Reshaping a minibinder against a GFA family protein

The surface our binder covers is a mixed one, built from strands, loops and short stretches of helix, with aromatic and aliphatic side chains lying among charged ones. It belongs to a GFA family protein from Xanthomonadales, and the binder is a helical miniprotein of 65 residues.

Here is the target: MSSHAACLCGGVTLEAELARRYFTACHCTMCRRWGGLWMAVECVEVRFGGADGITVYASSEQAERGFCARCGTHLFYRSRWNDRYYVPVGLFDEAEGFVLKREIFFDTKPDYFSLANPTETYTEADLKRKHGLA

And here is the starting binder: NKKQKKKIIKLMEKILDDDGDLAGFPMFDLVPDYALQKGLASKKTLKEIRKIIRERSKEKRKKKN

Structure prediction before any mutation:
């Protein structure tokens, strides 16, 4: 039922209930600066082990980012709107069933690489249009 | 303003519900930034809206049986 993940040093563990097994790569400039390539899956619930070892940074008025204070492993993005966590897919022990489906903020993706997966791509303008923001 | 507040709530809820697998990291900034830029809501009003949506999200979790 839940999926297990841990930071590099093992001091922080996560037991996560995933919303789904397909996930998104985000190419916005904040995600690029924080992790190089941010690929994360939406979690409905997360139970932390070793939570005292997590450092939390409020990266915007709307959201927080957490990392292990000891090893620096980036653990999550957390929305202040619904308290959902987005956890790097690479932290999970099991990779089976994970599918990279979408790339968002494609307009700020750097030119130095491309992902081979057949993804649905969305620029910021695409996302605004999709949500009725002109 | 009461009308605009309701519209912003609907937009945010649509993002949270319809685009969960697309919910990207600055997605949660798109609607608030738009509302501020267009003068549709103040920062104070946006914080009130966020509180409402968080409470609704908690209710959904409690009803999951």
């Amino acid at each position: 039922m839940s999926s297990h993940a841990a930071c590099l040093c093992g001091g922080v563990t996560l037991e996560a209930e995933l919303a789904r097994r397909y996930f998104t790569a985000c190419h916005c400039t904040m995600c690029r600066r924080w992790g190089g390539l941010w690929m994360a899956v939406e979690c409905v619930e997360v139970r932390f082990g070793g939570a005292d070892g997590i450092t939390v940074y409020a990266s915007s008025e709307q959201a927080e980012r957490g990392f292990c204070a000891r090893c620096g492993t980036h653990l999550f993005y957390r929305s202040r709107w619904n308290d959902r966590y987005y956890v790097p897919v690479g932290l999970f022990d099991e990779a089976e069933g994970f599918v990279l489906k979408r790339e968002i903020f494609f307009d700020t993706k750097p030119d130095y690489f491309s992902l081979a997966n057949p993804t649905e791509t969305y620029t910021e303008a695409d996302l605004k249009r999709k949500h009725g923001l002109a | 303003n009461k009308k605009q507040k309701k519209k912003i709530i609907k937009l945010m809820e649509k993002i949270l519900d319809d685009d969960g697998d697309l919910a990207g990291f600055p997605m949660f900034d798109l609607v608030p930034d738009y509302a501020l830029q267009k003068g549709l809501a103040s920062k104070k009003t946006l914080k009130e809206i966020r509180k409402i949506i968080r409470e609704r999200s908690k209710e959904k979790r409690k009803k999951k049986n």

The structures, and the effect of each sequence change, are computed predictions rather than measurements. At the outset, all three binder helices gather around the target's W81, while the loop after the first helix reaches across the target's strands. Each round makes mutations in the best binder so far, which I call the parent sequence.

We begin with Y34->H in the second helix and I49->F in the third. The way I see it, the pair is a predicted loss for binding. In the parent sequence, Y34 rests on the target's L133 and I49 on its W81. The variant cannot be placed on the target with confidence, so we have no new contacts to tell us which mutation is responsible. Neither is kept.

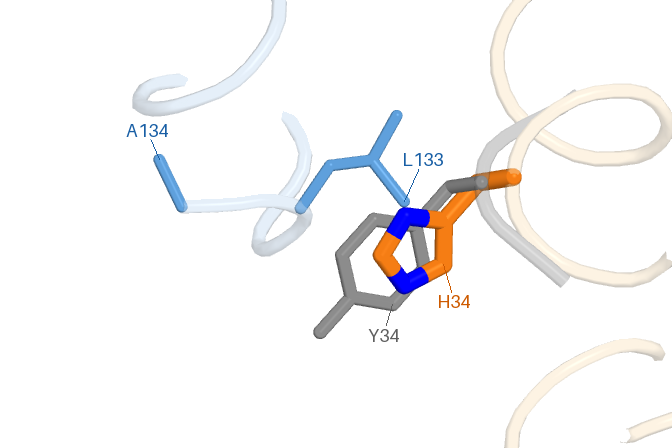
Y34->H beside target L133 and A134, with the old side chain in gray, the new one in orange and target residues in blue. These views use one predicted model apiece and draw its polar contacts as dashes; some don't hold up in repeat predictions, and the text doesn't count them.

Round two combines K14->V in the first helix with L30->F in the second. For this variant, we'd expect weaker binding than the parent sequence's. Position 14 only grazes the target either way. L30 lies against target E124 and K128; the phenylalanine trades E124 for L133, which binder V31 stops touching. The ring may be crowding its neighbor, though the two mutations aren't separated.

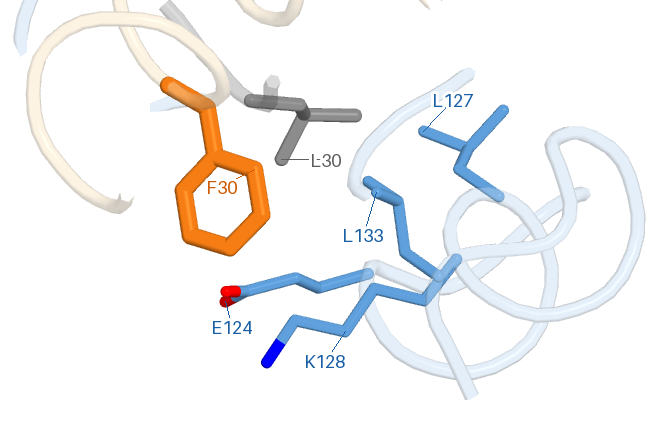
L30->F with target E124, L127, K128 and L133.

For L22->V with G24->D, both in the loop, the model expects binding to hold. The shorter valine keeps target K130 but gives up R102 and Y122, and position 24 remains peripheral. Binder D29 gains a hydrogen bond to target Y77, so gains and losses may cancel. The parent sequence stands.

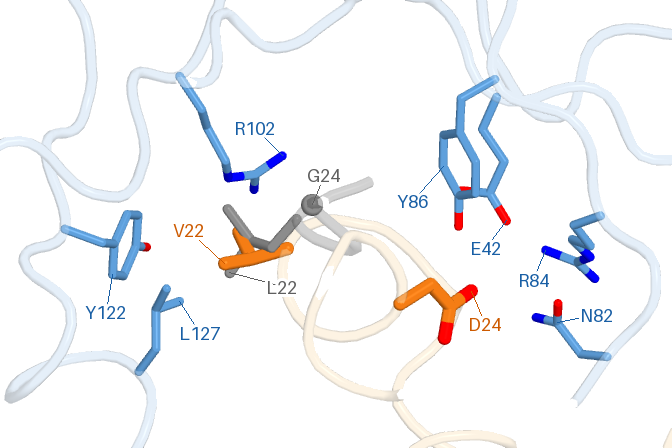
L22->V and G24->D among target residues including Y86, R102 and Y122.

Next, F25->D in the loop and L46->A in the third helix leave us with a weaker predicted binder. F25 sits against target C31 and Y77, whereas L46 only brushes target W81. Putting a charge in place of a packed ring is a plausible cost, but the variant's placement is too uncertain to show that.

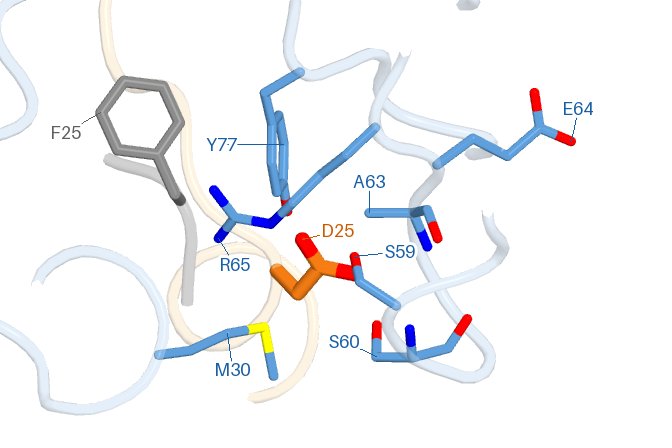
F25->D, with the variant laid onto the earlier design's pose, near target M30, R65 and Y77.

Round five tries F25->L alone. As I read the prediction, it is a non-event for binding. Leucine packs against target I104 instead of C31 and Y77, and the backbone hydrogen bond to Y77 survives. Apparently this position can manage without an aromatic ring. We stay with the starting design.

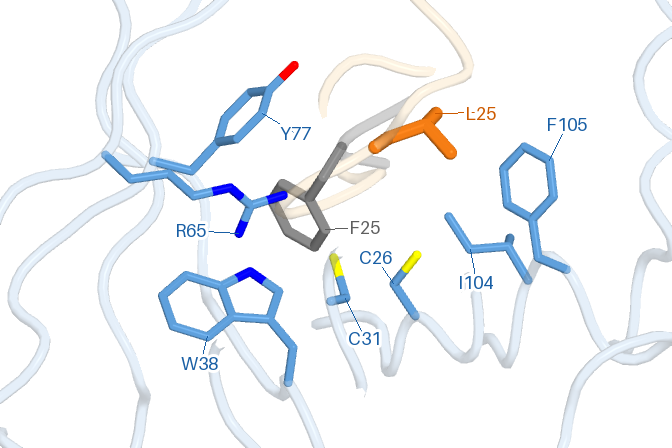
F25->L with target residues including C31, Y77 and I104.

For the variant carrying P32->A in the second helix and I53->V in the third, we'd expect stronger binding than the parent sequence's. Position 32 shifts its contact from target W81 to Q62, while the smaller valine still touches W81. Alanine generally suits a helix better than proline, and either mutation might ease the fit around the tryptophan. We can't divide the credit, and both go forward.

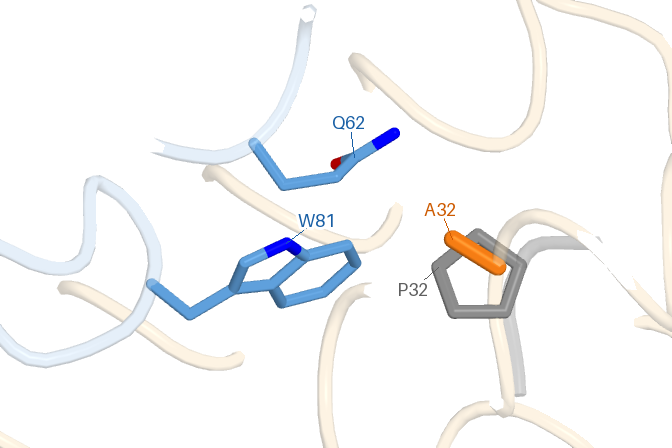
P32->A beside target Q62 and W81.

For F28->M, in the second helix, the model expects binding to rise sharply. Phenylalanine touches target S79 and W81; methionine touches just W81. Meanwhile binder L16 regains W81, L11 reaches target H131, and D19 forms a salt bridge with target K130. My inference is that a flexible side chain fits beside the tryptophan better than a rigid ring, letting the first helix settle in. M28 joins the parent sequence.

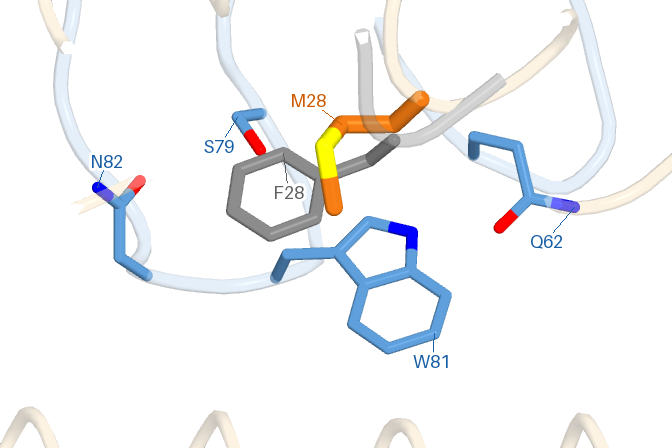
F28->M with target Q62, S79, W81 and N82.

In round eight, F25->H in the loop and M27->L in the second helix give us a stronger binder, as modelled. Histidine retains the contacts F25 now has with target T24, C26 and I104, plus the backbone bond to Y77, but drops W38 and A40. Leucine, like methionine, lies on target L127 and H131. A smaller, more polar ring may suit the strands, or leucine may fit the target helix more snugly. We carry both forward.

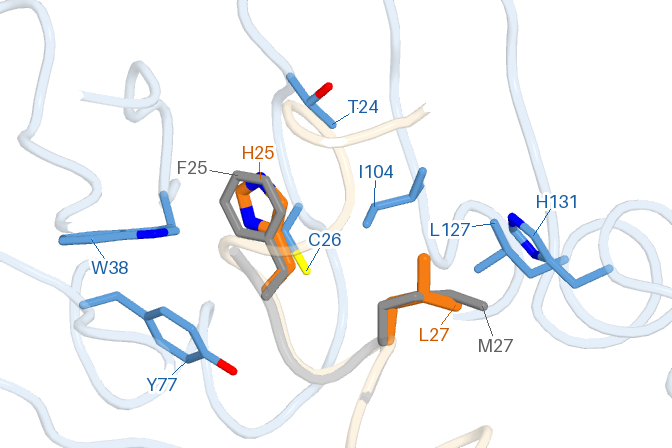
F25->H and M27->L with target T24, C26, W38, Y77, I104, L127 and H131.

Now take G24->V, in the loop. To my eye, this is a large predicted loss for binding. Glycine scarcely meets the target, while valine presses on its T24 and Y86, and binder L22 and H25 both lose their packing on T24. Aspartate was tolerated here in an earlier pair, so I suspect valine's branching close to the backbone, or a less forgiving fit in this parent sequence.

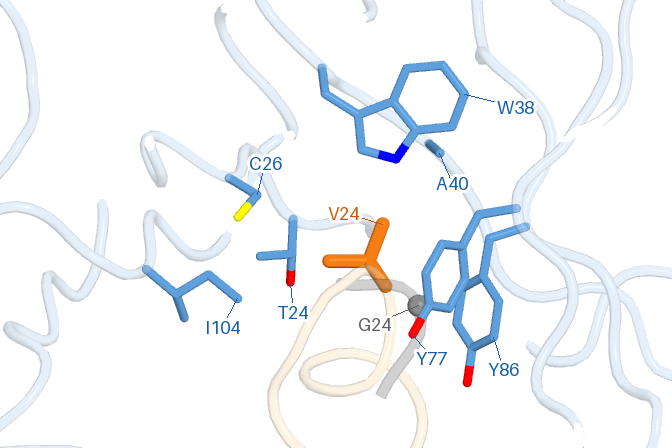
G24->V among target residues including T24, W38 and Y86.

With M12->L in the first helix and R54->Q in the third, we'd expect binding far weaker than the parent sequence's. Both positions stay on target W81, but the salt bridge from R54 to target D83 becomes a hydrogen bond, and glutamine adds another to the backbone of target R80. Binder I49 also loses W81. The missing charge or altered packing could each be responsible.

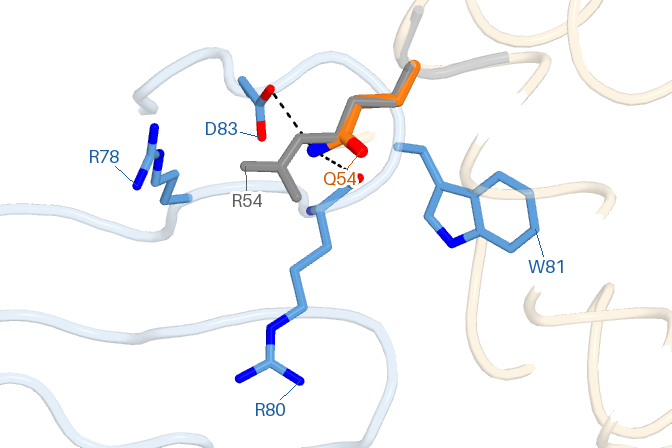
R54->Q with target R78, R80, W81 and D83.

For L16->Y, in the first helix, the model expects binding to fall steeply. Tyrosine keeps leucine's contacts with target W81 and N82 and adds a hydrogen bond to S79. Farther away, however, binder H25, P26 and L27 lose target T24, C31 and L127, respectively. The larger side chain seems to gain its local bond at the expense of the wider fit.

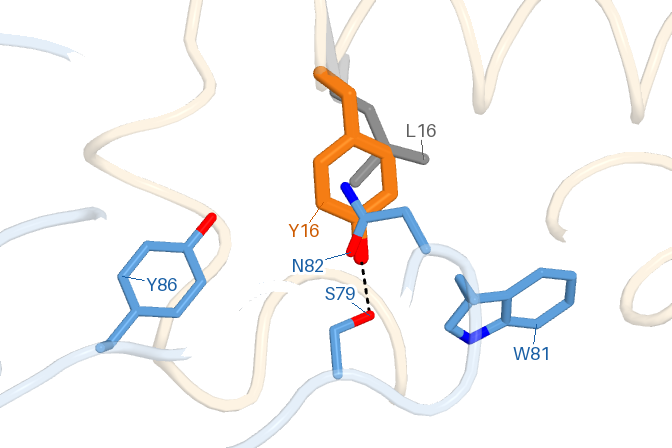
L16->Y with target S79, W81, N82 and Y86.

Round twelve pairs M12->A with the reversal M28->F, and the result is a weaker predicted binder. Both positions still touch target W81, but binder L16 slips off it, and L27 and L30 leave target L127. That agrees with the earlier preference for methionine at 28, although shortening residue 12 may also matter.

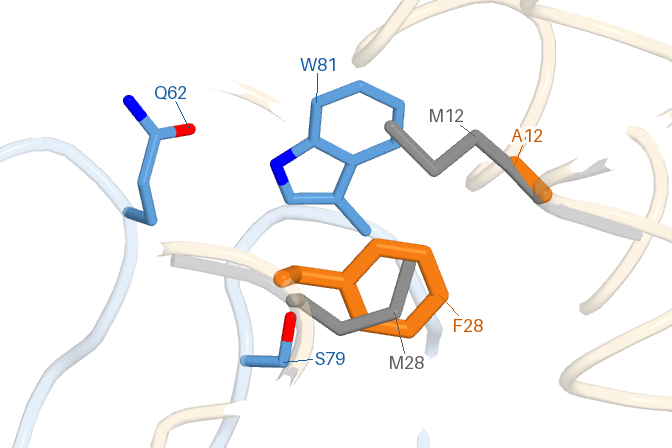
M28->F and M12->A with target Q62, S79 and W81.

Then come A23->D in the loop and S57->T in the third helix. I read these as a large loss for computed binding. Position 23 only skims target Y86 before and after, while threonine loosens serine's contact with target N82. Binder D21, L22 and H25 all lose contacts with target T24, which suggests a displaced loop without telling us which mutation displaces it.

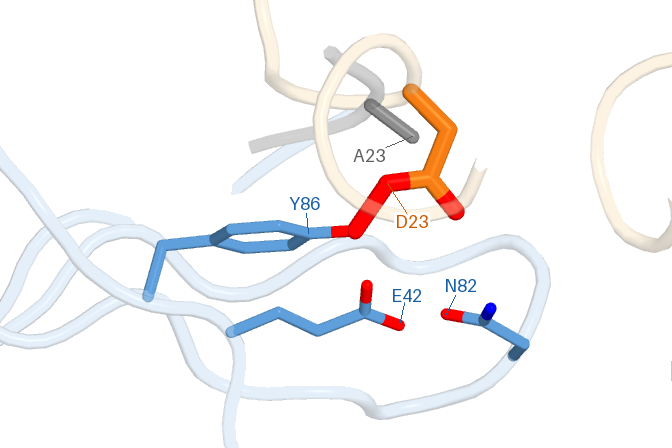
A23->D near target E42, N82 and Y86.

For the L11->F variant, in the first helix, we'd expect binding to be weaker than the parent sequence's. The ring keeps leucine's contact with target H131 and adds L133, while binder L30 loses target L127. Extra bulk here may disturb the packing next door, though the contacts offer no firm explanation.

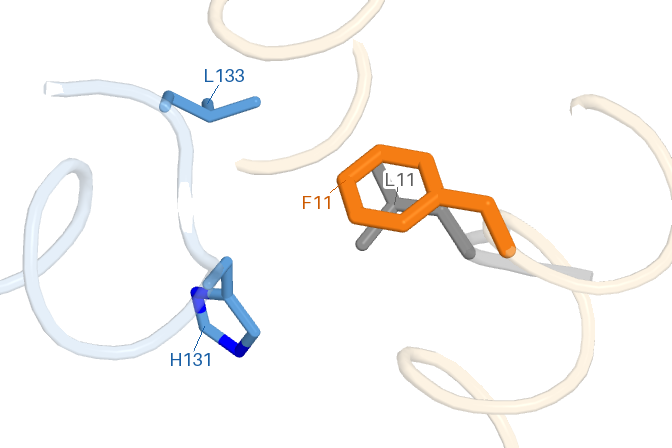
L11->F beside target H131 and L133.

For L16->F, the model expects a steep drop in binding. Position 16 still meets target W81 and N82, but binder L22 loses target I104, and L27 and L30 lose target L127. Since phenylalanine fares much as tyrosine does, the likely trouble is the bulk of the ring, with or without a hydroxyl.

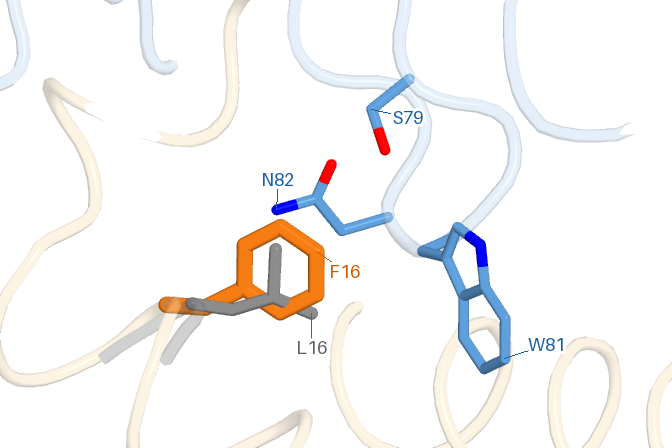
L16->F with target S79, W81 and N82.

Together, L30->R in the second helix and R61->D in the third leave the binder much weaker in the prediction. L30 nestles among target F105, E124, L127 and K128; arginine gains a salt bridge to E124 but gives up L127 and K128. At 61, a hydrogen bond to the backbone of target N82 gives way to a salt bridge with target R84. The new charge pairs apparently cannot make up for what is lost.

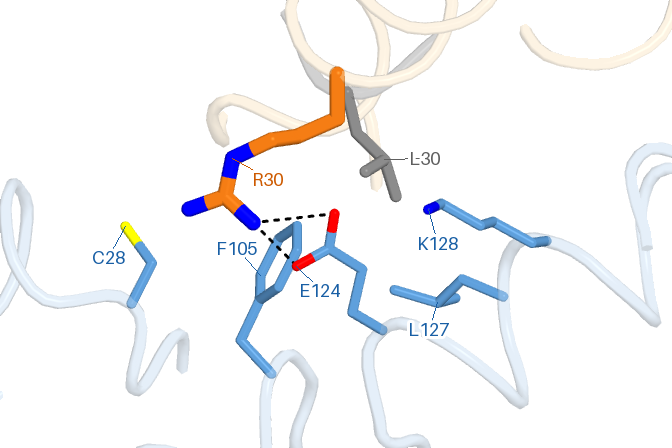
L30->R with target C28, F105, E124, L127 and K128.

Round seventeen is K58->L, in the third helix. The way I see it, this makes no real difference to predicted binding. Lysine and leucine both merely graze target D83, so there is probably little to gain or lose. The parent sequence keeps its lysine.

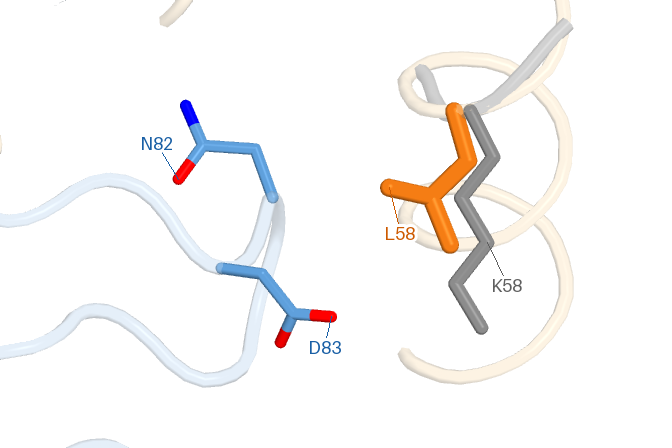
K58->L near target N82 and D83.

For R61->L, farther along that helix, we'd expect binding on par with the parent sequence's. Leucine just brushes target V44. It gives up the hydrogen bond to the backbone of target N82, but also removes a positive charge from beside target R84, and those effects may offset each other. The mutation is not kept.

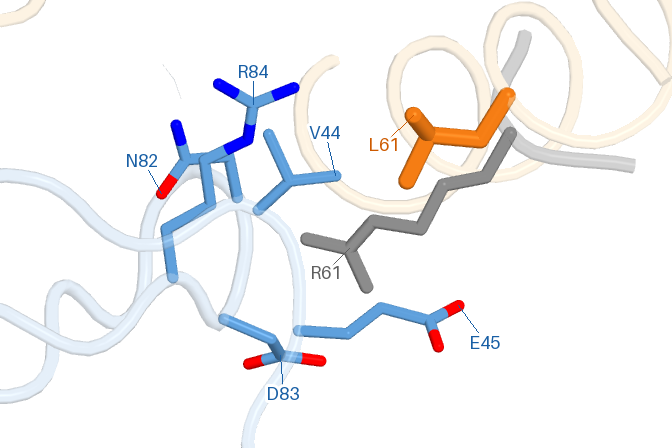
R61->L with target V44, E45, N82, D83 and R84.

The best design overall is therefore the one from round eight, carrying F25->H, M27->L, F28->M, P32->A and I53->V. It is predicted to bind far better than the start, and its interface is modelled with confidence.

Here is its sequence: NKKQKKKIIKLMEKILDDDGDLAGHPLMDLVADYALQKGLASKKTLKEIRKIVRERSKEKRKKKN

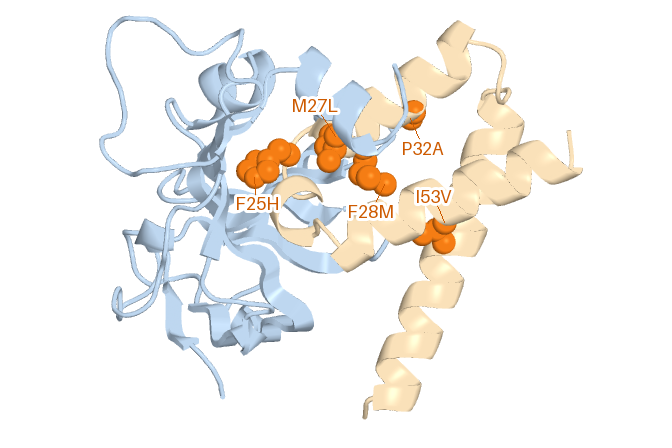
The whole final complex, with the target in pale blue, the binder in pale orange and the side chains that differ from the start as orange spheres.

So what does this target want from a binder? The predictions favor surrounding its W81 with nonaromatic hydrophobic side chains, here binder M12, L16, M28, I49 and V53. The clearest evidence is for flexible methionine at 28 and leucine at 16. A second patch, around target L127, H131 and L133, takes leucines at binder positions 11, 27 and 30, supported by I15, V31 and Y34.

In the binder's loop, the favored design has small residues at 23 and 24 and histidine at 25, whose backbone bonds to target Y77. Salt bridges join binder D19 to target R102 and K130, D21 to target R102, and R54 to target D83, though none is tested alone. Binder positions 58 and 61 look more permissive, since each accepts leucine.

The predictions argue against aromatic rings at binder positions 11, 16 and 28, and against valine at 24. Less certainly, because the mutations come in pairs, they discourage aspartate at 23 or 25 and phenylalanine or arginine at 30. Above all, they favor side chains sized to let both hydrophobic patches and the loop sit on the target at once.